# Design review: a minibinder against a MarR family regulator

The target is a MarR family transcriptional regulator from Betaproteobacteria, and the sequence used may represent a single domain of it. Its binding site combined a stretch of strand, the neighboring loops and a helical patch.

Target sequence: MQLKPQDFLVALKLVAWGEQRWTYARLAQELGISVSEAHACIKRGLQAGLLVDTALLIPPPEVAPGVQEGGAVYRVQARPRRARADSSDSTGSADNPAKVHGRNLAEFAVHGAKYAFPADRLPVSVGVPTSHSAPAFTSVFAPGSDDWVWPHPNGSVRGQGLEPLHPSVPFAAMQDTKLYEMLALFDALRVGRARERGMALKRLPLLIYPDGPKPAERPMYG

Starting minibinder, 89 residues: MSEKDLEKMSPEELQKAFGKIQAKILDAAKAGKKVSREDLRLLAAAFRRMREKMGPEKAKQLLEIFGSEHVKRYLSKEDYEFLMREMSR

A model of the two together, with the target as the first chain:
Amino acid sequence: MQLKPQDFLVALKLVAWGEQRWTYARLAQELGISVSEAHACIKRGLQAGLLVDTALLIPPPEVAPGVQEGGAVYRVQARPRRARADSSDSTGSADNPAKVHGRNLAEFAVHGAKYAFPADRLPVSVGVPTSHSAPAFTSVFAPGSDDWVWPHPNGSVRGQGLEPLHPSVPFAAMQDTKLYEMLALFDALRVGRARERGMALKRLPLLIYPDGPKPAERPMYG
Amino acid sequence: MSEKDLEKMSPEELQKAFGKIQAKILDAAKAGKKVSREDLRLLAAAFRRMREKMGPEKAKQLLEIFGSEHVKRYLSKEDYEFLMREMSR
């Protein structure tokens, strides 16, 4: 099991879509990846617990012996198929192959992803602004700090280059404002100063998991 | 590049053109140089073509993505107001 950068990108895209119906073809097109890679991303996201298979959201079967160790048991078993015409008021459409596990993805994004996918600096170039330089955040911070950009021929801002989470990120961000915000907040966690990181620590989990319990405000440093 | 060239562009080509024109404008403004009114007109024309081909909501999203705040930050008031008028045509 090895989570890849595009798996995180796909998971964030599903957050950006929210309850919208999607297909693998649309996912691949909007993220600039192949359809087969989109399928692989969903599979790895499910294996890692960042996504939940909607077909497996049924009442748990009777608990098999040997799994009673102080709690409920969750196992993947042969699945009965329910008619999907039944409900559409969940985190994802009832017709979608998978949906986001909001709590797990938020925890990974904030506490794990920057260590799994560390940032590399690239030369100064024209690109798509990221981190605190993303359009959603330029009015929050005074000018005069370095602009960060994902280098890209369709970029519009010159700044310090930052290797994106995945080569498709500049394209994907330019297609979807909500996805862009989350990707920029992730970069602020990777390269931001204390204020930019503080903003990202507060905003990113709320974008991913708005309906969860209030995040523990842990003064846990280091 | 002319406004006629923009009419023939796909949405993806328009996004590239918009970005290149904006980067040129921002580079000039950051360097303290006078910003070309022809470049501002062309930027606005590219935006209008994006609005025509993609619809007003998608074009607005893309304007937010391309960093209209970056342009507002560095342009003089007069140039920014000129740009806004041209974009609204």

At the outset, binder helix 2 lay along the strand, with Gln22 and Ala23 against target Ser156, while its Asp27 and Lys30 formed salt bridges with target Arg158 and Asp147, respectively. Helix 4 faced the helical patch around target Met174, and helix 5 reached the loops around target Ser133 and Pro143.

All structures and binding outcomes here were computed, with no affinity measurements behind them. At each step, a script edited the best design so far, called the template.

## Nonpolar contacts at the helical patch and strand

Step 1 made the edit Ile65Val in binder helix 4, where isoleucine had rested against target Met174, Thr177 and Tyr180. The edit was predicted to be beneficial and entered the template. Valine kept only the Met174 contact, while binder Gln61 gained a hydrogen bond to that residue's backbone and other contacts shifted. Removing a methyl group may have let the helix settle differently against the patch.

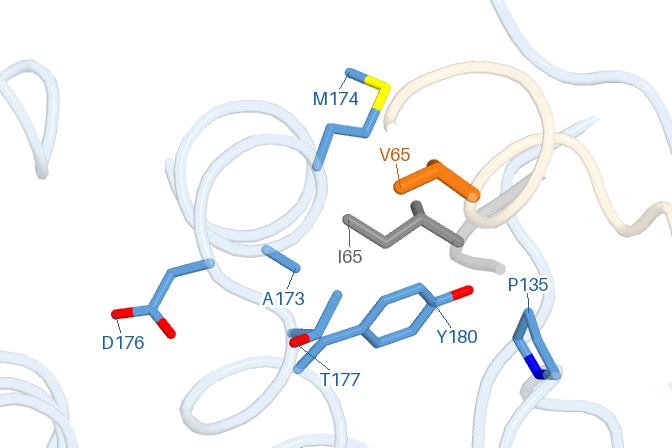
Binder edit Ile65Val, with the old side chain in gray, the new one in orange and target residues including Met174, Thr177 and Tyr180 in blue. These views use one predicted model apiece and draw its polar contacts as dashes; the description keeps to bonds found in a majority of the models.

In step 2, Ala23Val enlarged a helix 2 residue that touched target Val126. The modelled interaction got stronger, and the edit was carried forward. Valine reached both Val126 and Ser156 of the target, and binder Gln22 gained a hydrogen bond to the Ser156 backbone. A small branched side chain probably filled space that alanine had left open.

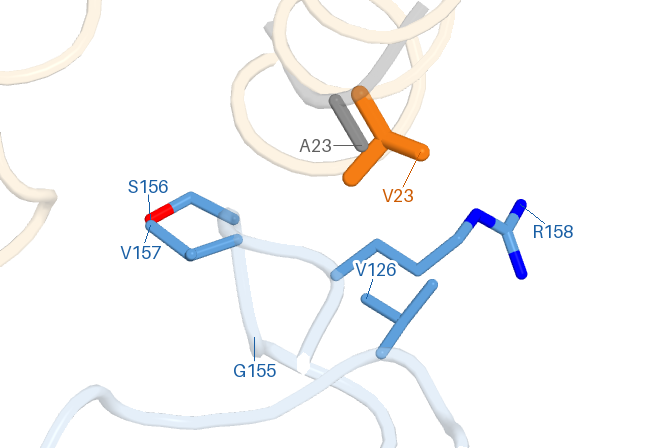
Ala23Val beside target Val126, Ser156 and Arg158.

## Polar and aromatic side chains across the site

Step 3 tried Asp27His on helix 2, replacing the aspartate paired with target Arg158. This was computed to be highly unfavorable and was dropped. The binder could no longer be placed reliably on the target. A bulkier ring without negative charge was presumably a poor partner for arginine.

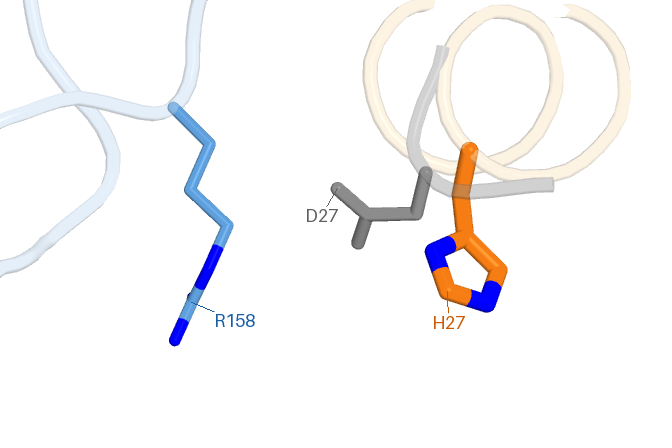
Asp27His with target Arg158.

Step 4 introduced Lys58Ile in helix 4, at a lysine that by then had no persistent contact with the target. The edit was expected to hurt, so lysine stayed. Isoleucine made no lasting contact either, leaving the result unexplained by the interface contacts.

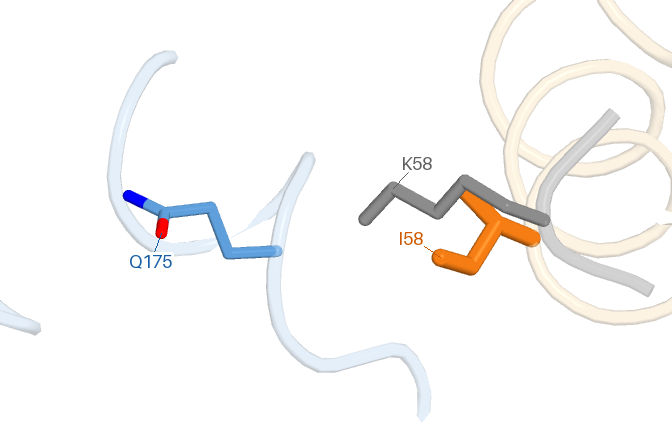
Lys58Ile with target Gln175.

The edit in step 5 was Gln22Asp, at the helix 2 glutamine that lay against target Ser156 and hydrogen-bonded to its backbone. It was predicted to be severely damaging and was discarded. No dependable bound arrangement emerged. Aspartate is shorter and lacks glutamine's amide donor, so it may have been unable to keep that bond.

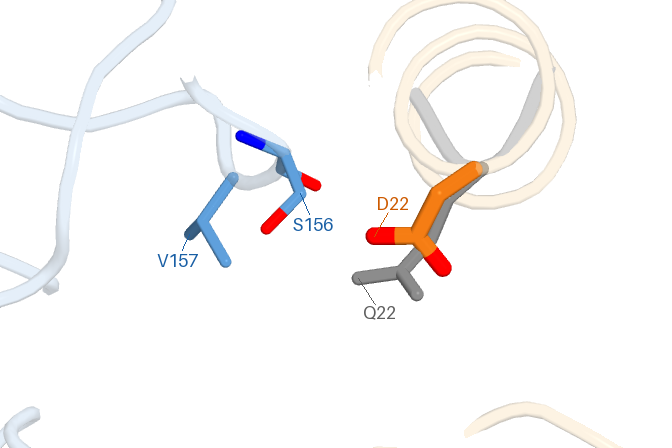
Gln22Asp, superimposed on the template's pose, with target Ser156 and Val157.

Step 6, Tyr74Phe, removed the hydroxyl from a helix 5 tyrosine that contacted target Pro143 and hydrogen-bonded to the backbone of target Gly144. The modelled interaction got much weaker, and tyrosine was retained. The variant's placement was uncertain, but because the ring was preserved, the result suggested a role for the hydroxyl at this loop.

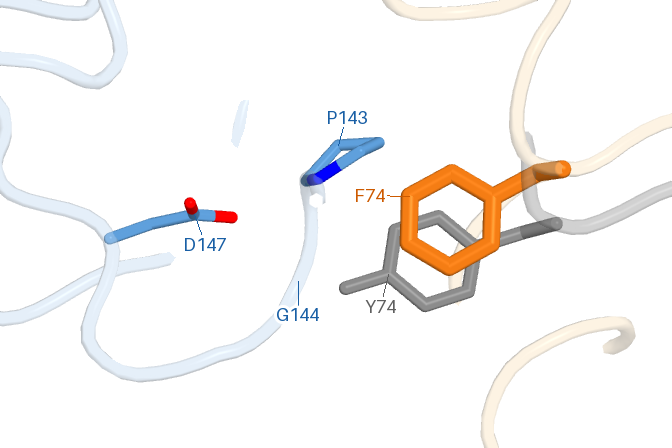
Tyr74Phe near target Pro143, Gly144 and Asp147.

In step 7, Asp27Glu lengthened the binder's salt-bridge partner for target Arg158 by a methylene group. The prediction was neutral, and the template kept aspartate. Glutamate leaned against Arg158 without a modelled salt bridge. The exact pairing therefore seemed dispensable when an acidic side chain remained in contact.

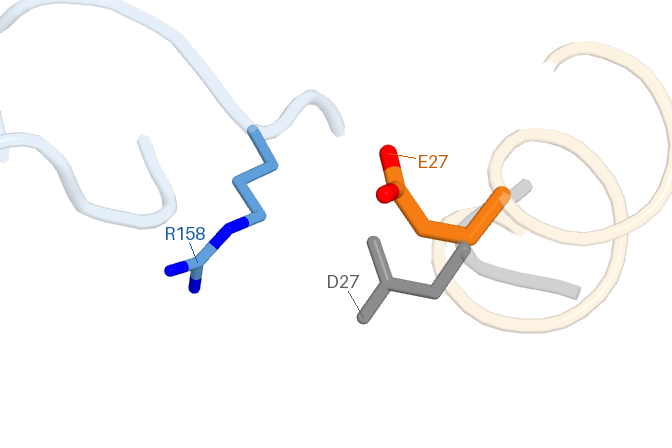
Asp27Glu with target Arg158.

Step 8 made Asp27Phe, exchanging the same Arg158-bound aspartate for an aromatic residue. The edit was predicted to be strongly deleterious and was not kept. The complex had no well-defined geometry. Although aromatic rings can stack on arginine, this result and the histidine result together suggested that the position did not accommodate a ring in place of the acid.

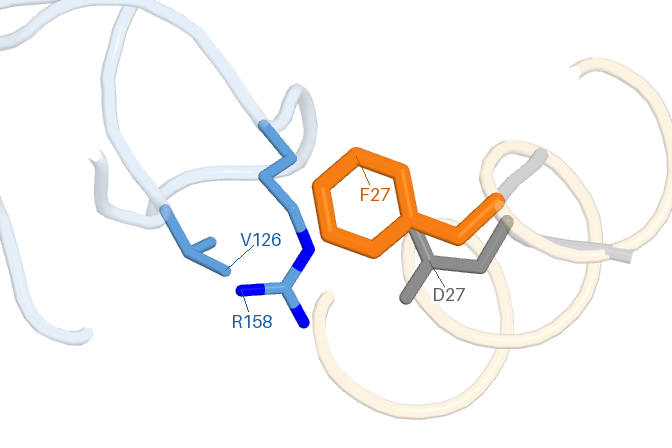
Asp27Phe, superimposed on the template's pose, with target Val126 and Arg158.

Step 9 brought Gln61Tyr to helix 4, where glutamine only grazed target Met174 and Gln175. It was computed to be very unfavorable, leaving the template unchanged. No trustworthy binding mode was found. The glutamine's faint contacts did little to explain so large a loss, though a rigid ring may have crowded the helical patch.

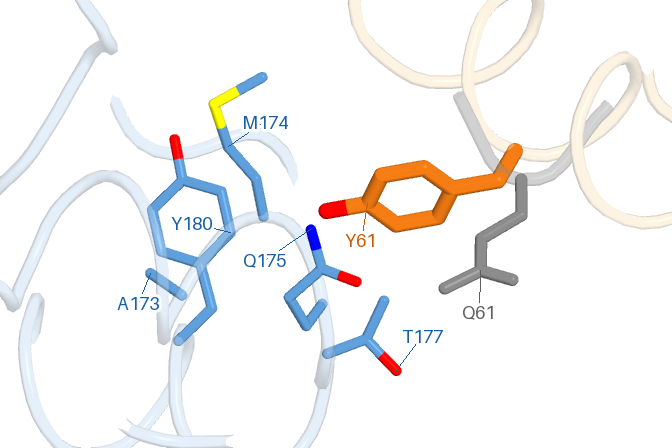
Gln61Tyr, superimposed on the template's pose, with target Met174, Gln175, Thr177 and Tyr180.

With Val23Lys, step 10 changed the binder valine that sat against target Val126 and Ser156. This was expected to hurt greatly, and valine remained. The binder's position on the target became uncertain. A long, charged side chain probably fitted poorly in a compact, partly nonpolar space that had accepted alanine and favored valine.

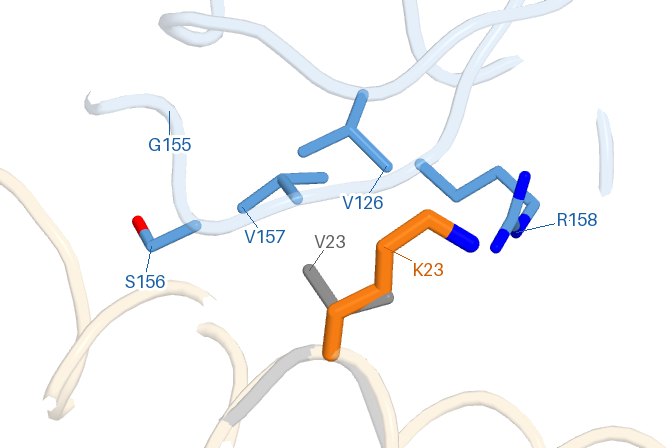
Val23Lys, superimposed on the template's pose, with target Val126, Ser156 and Arg158.

Step 11 tested Asp27Ala, trimming the binder side chain paired with target Arg158 to a methyl group. The modelled interaction got weaker, and the edit was set aside. Alanine had no sustained target contact. Across the variants at this position, losing the acidic contact appeared costly, and putting a ring in its place appeared much more so.

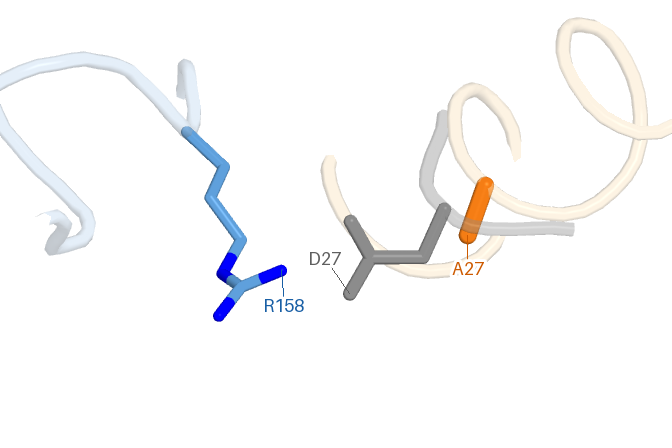
Asp27Ala with target Arg158.

## The target loops from Ser133 to Asp147

Step 12 made Glu64Tyr in helix 4, where glutamate had only brushed target Pro135. The edit was predicted to be highly advantageous and joined the template. Tyrosine settled against Pro135 and hydrogen-bonded to the backbone of target Ala136, although binder Tyr74 lost its contact with target Pro143. Aromatic rings pair well with proline, and that fit likely turned a marginal position into a useful one.

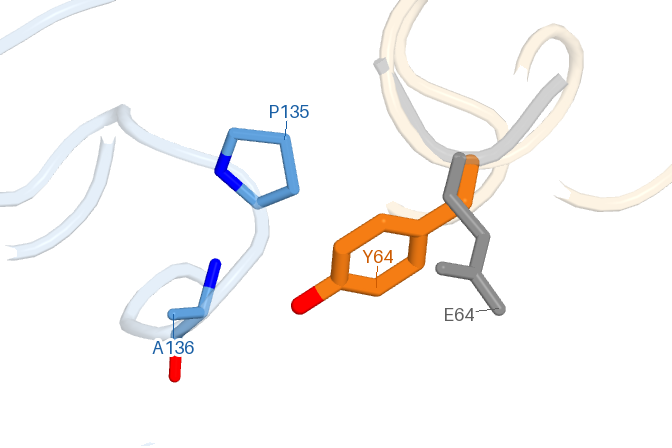
Glu64Tyr beside target Pro135 and Ala136.

Step 13 combined Lys30Asp in helix 2 with Arg73Ile in helix 5. Both original residues formed salt bridges with target Asp147; the lysine also hydrogen-bonded to the backbone of target Arg158, and the arginine touched target Thr138 and Pro143. Together the edits were computed to be strongly unfavorable, and neither was kept. No reliable complex was obtained. Removing positive charges and adding a negative one near Asp147 plausibly made the region repulsive, but the loss could not be assigned to either edit alone.

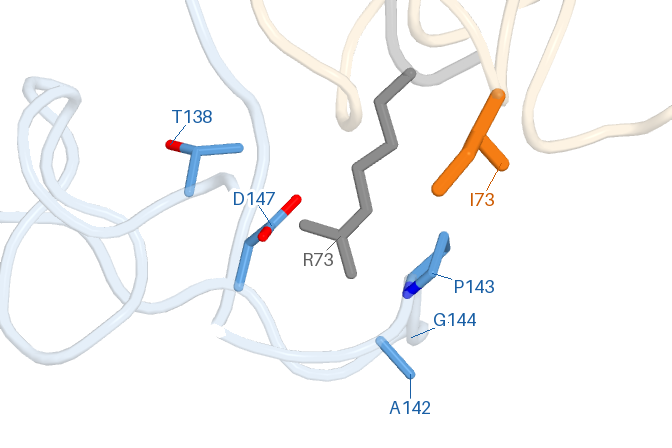
Arg73Ile, superimposed on the template's pose, with target Thr138, Pro143 and Asp147.

In step 14, Glu69His replaced a helix 5 glutamate that contacted target Thr138. It was expected to help and was adopted. Histidine hydrogen-bonded to the backbone of target Ser133 and lay against Ala134 and Pro135. Elsewhere, binder Gln61, Tyr64 and His70 gained contacts with target Thr177, Tyr180 and Phe141, respectively, while Tyr64 lost its bond to target Ala136 and His70 its contact with target Pro129. The imidazole probably suited this loop by offering both a flat face and a hydrogen-bonding edge.

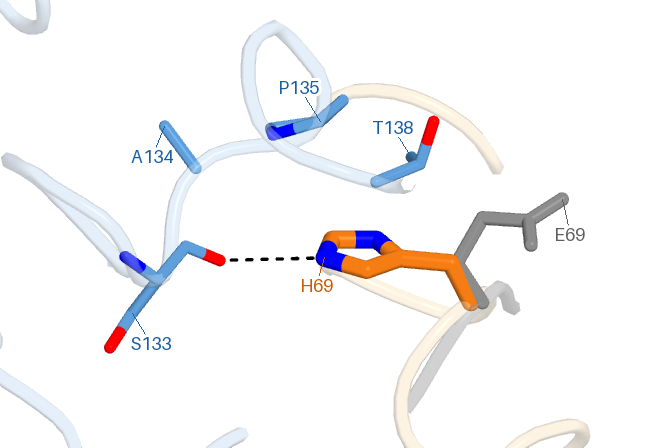
Glu69His with target Ser133, Ala134, Pro135 and Thr138.

## Binder helix 4 and its adjoining loop

Step 15 applied Lys58Val to a binder lysine that now made glancing contact with target Gln175. The edit was predicted to be very damaging and was rejected. Valine found no stable partner. Among several shifts, binder Tyr64 left target Tyr180 and regained its Ala136 bond, and binder His69 lost its bond to target Ser133. Valine and the earlier isoleucine are both nonpolar and beta-branched, which may suit this helical position poorly, though the local contacts did not explain the size of the loss.

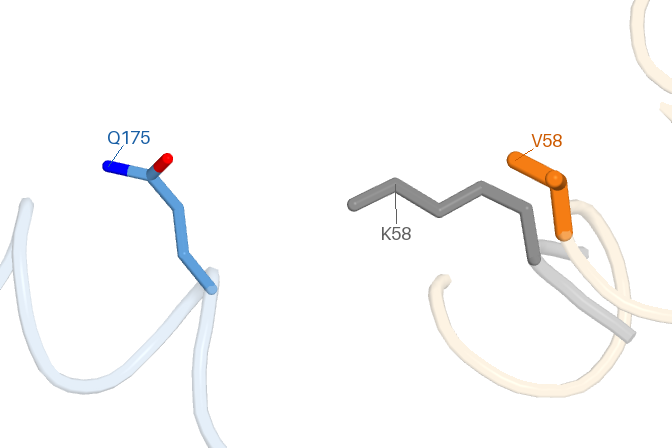
Lys58Val with target Gln175.

Step 16 paired Lys58Arg with Phe66Met in helix 4. The lysine had skimmed target Gln175, while the phenylalanine had rested on target Ser156 and hydrogen-bonded to it through its own backbone. The pair was computed to be favorable, and both edits passed into the template. Arginine formed a hydrogen bond to the backbone of target Met174, and methionine preserved the Ser156 interactions. Arginine's reach or methionine's flexibility could have contributed, but neither edit was tested separately.

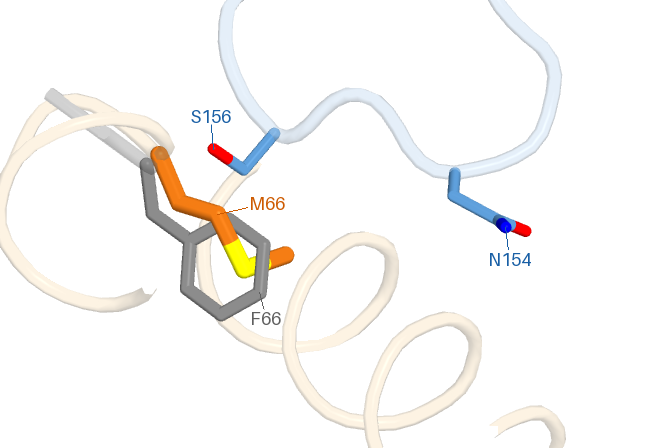
Phe66Met beside target Asn154 and Ser156.

Step 17 placed Gly67Tyr in the binder loop following helix 4, where glycine lightly touched target Pro129, Ser156 and Val157. The edit was predicted to be deleterious, so glycine stayed. Tyrosine made only a faint contact with Ser156. Binder His70 gained a hydrogen bond to target Asp147, but binder Gln22 no longer nestled against Ser156, and binder His69 lost its hold on target Ser133 and Ala134. Added bulk or reduced loop flexibility may have displaced these residues.

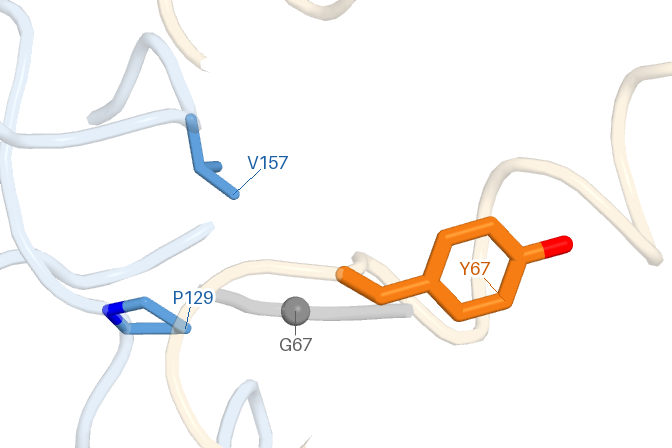
Gly67Tyr with target Pro129 and Val157.

## The whole interface

The best design overall came from step 16 and carried Ala23Val, Lys58Arg, Glu64Tyr, Ile65Val, Phe66Met and Glu69His. Its modelled interaction was much stronger than that of the starting design, and its interface was predicted with confidence.

Final sequence: MSEKDLEKMSPEELQKAFGKIQVKILDAAKAGKKVSREDLRLLAAAFRRMREKMGPERAKQLLYVMGSHHVKRYLSKEDYEFLMREMSR

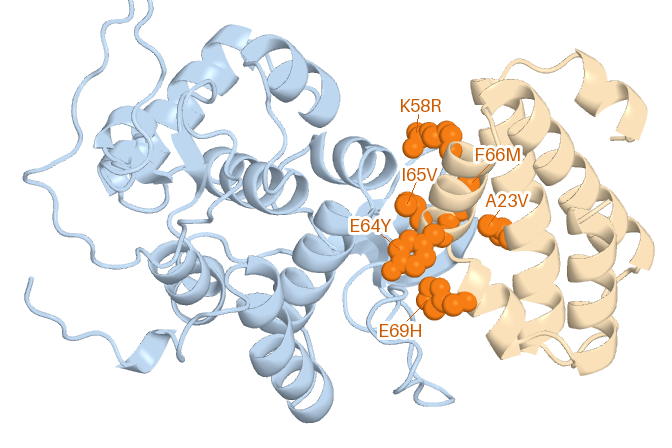
The whole final complex, with the target in pale blue, the binder in pale orange and side chains that differ from the start as orange spheres.

Along the target's strands, the predictions favored glutamine at binder position 22 to hydrogen-bond with Ser156, a small hydrophobic valine at 23 against Val126, and aspartate or glutamate at 27 facing Arg158. They also favored keeping binder Lys30 and Arg73, tested only together; in the final model these met target Asp147 and Phe141, respectively.

At the target's loops, the predictions favored rings with polar groups. Binder Tyr64 gave the largest computed gain and ultimately spanned target Pro135, Thr177 and Tyr180. Binder His69 engaged target Ser133 through Pro135, and tyrosine was preferred to phenylalanine at binder position 74. Near target Met174, valine was favored over isoleucine at binder position 65, while binder Arg58 and Met66 were supported only as a pair.

On the binder, the predictions argued against rings or alanine at 27, aspartate at 22, lysine at 23, beta-branched hydrophobic residues at 58, and tyrosine at 61 or 67. A lightly contacting position did not always have room for more bulk: added rings were favored where they could lie against the target loop around Pro135.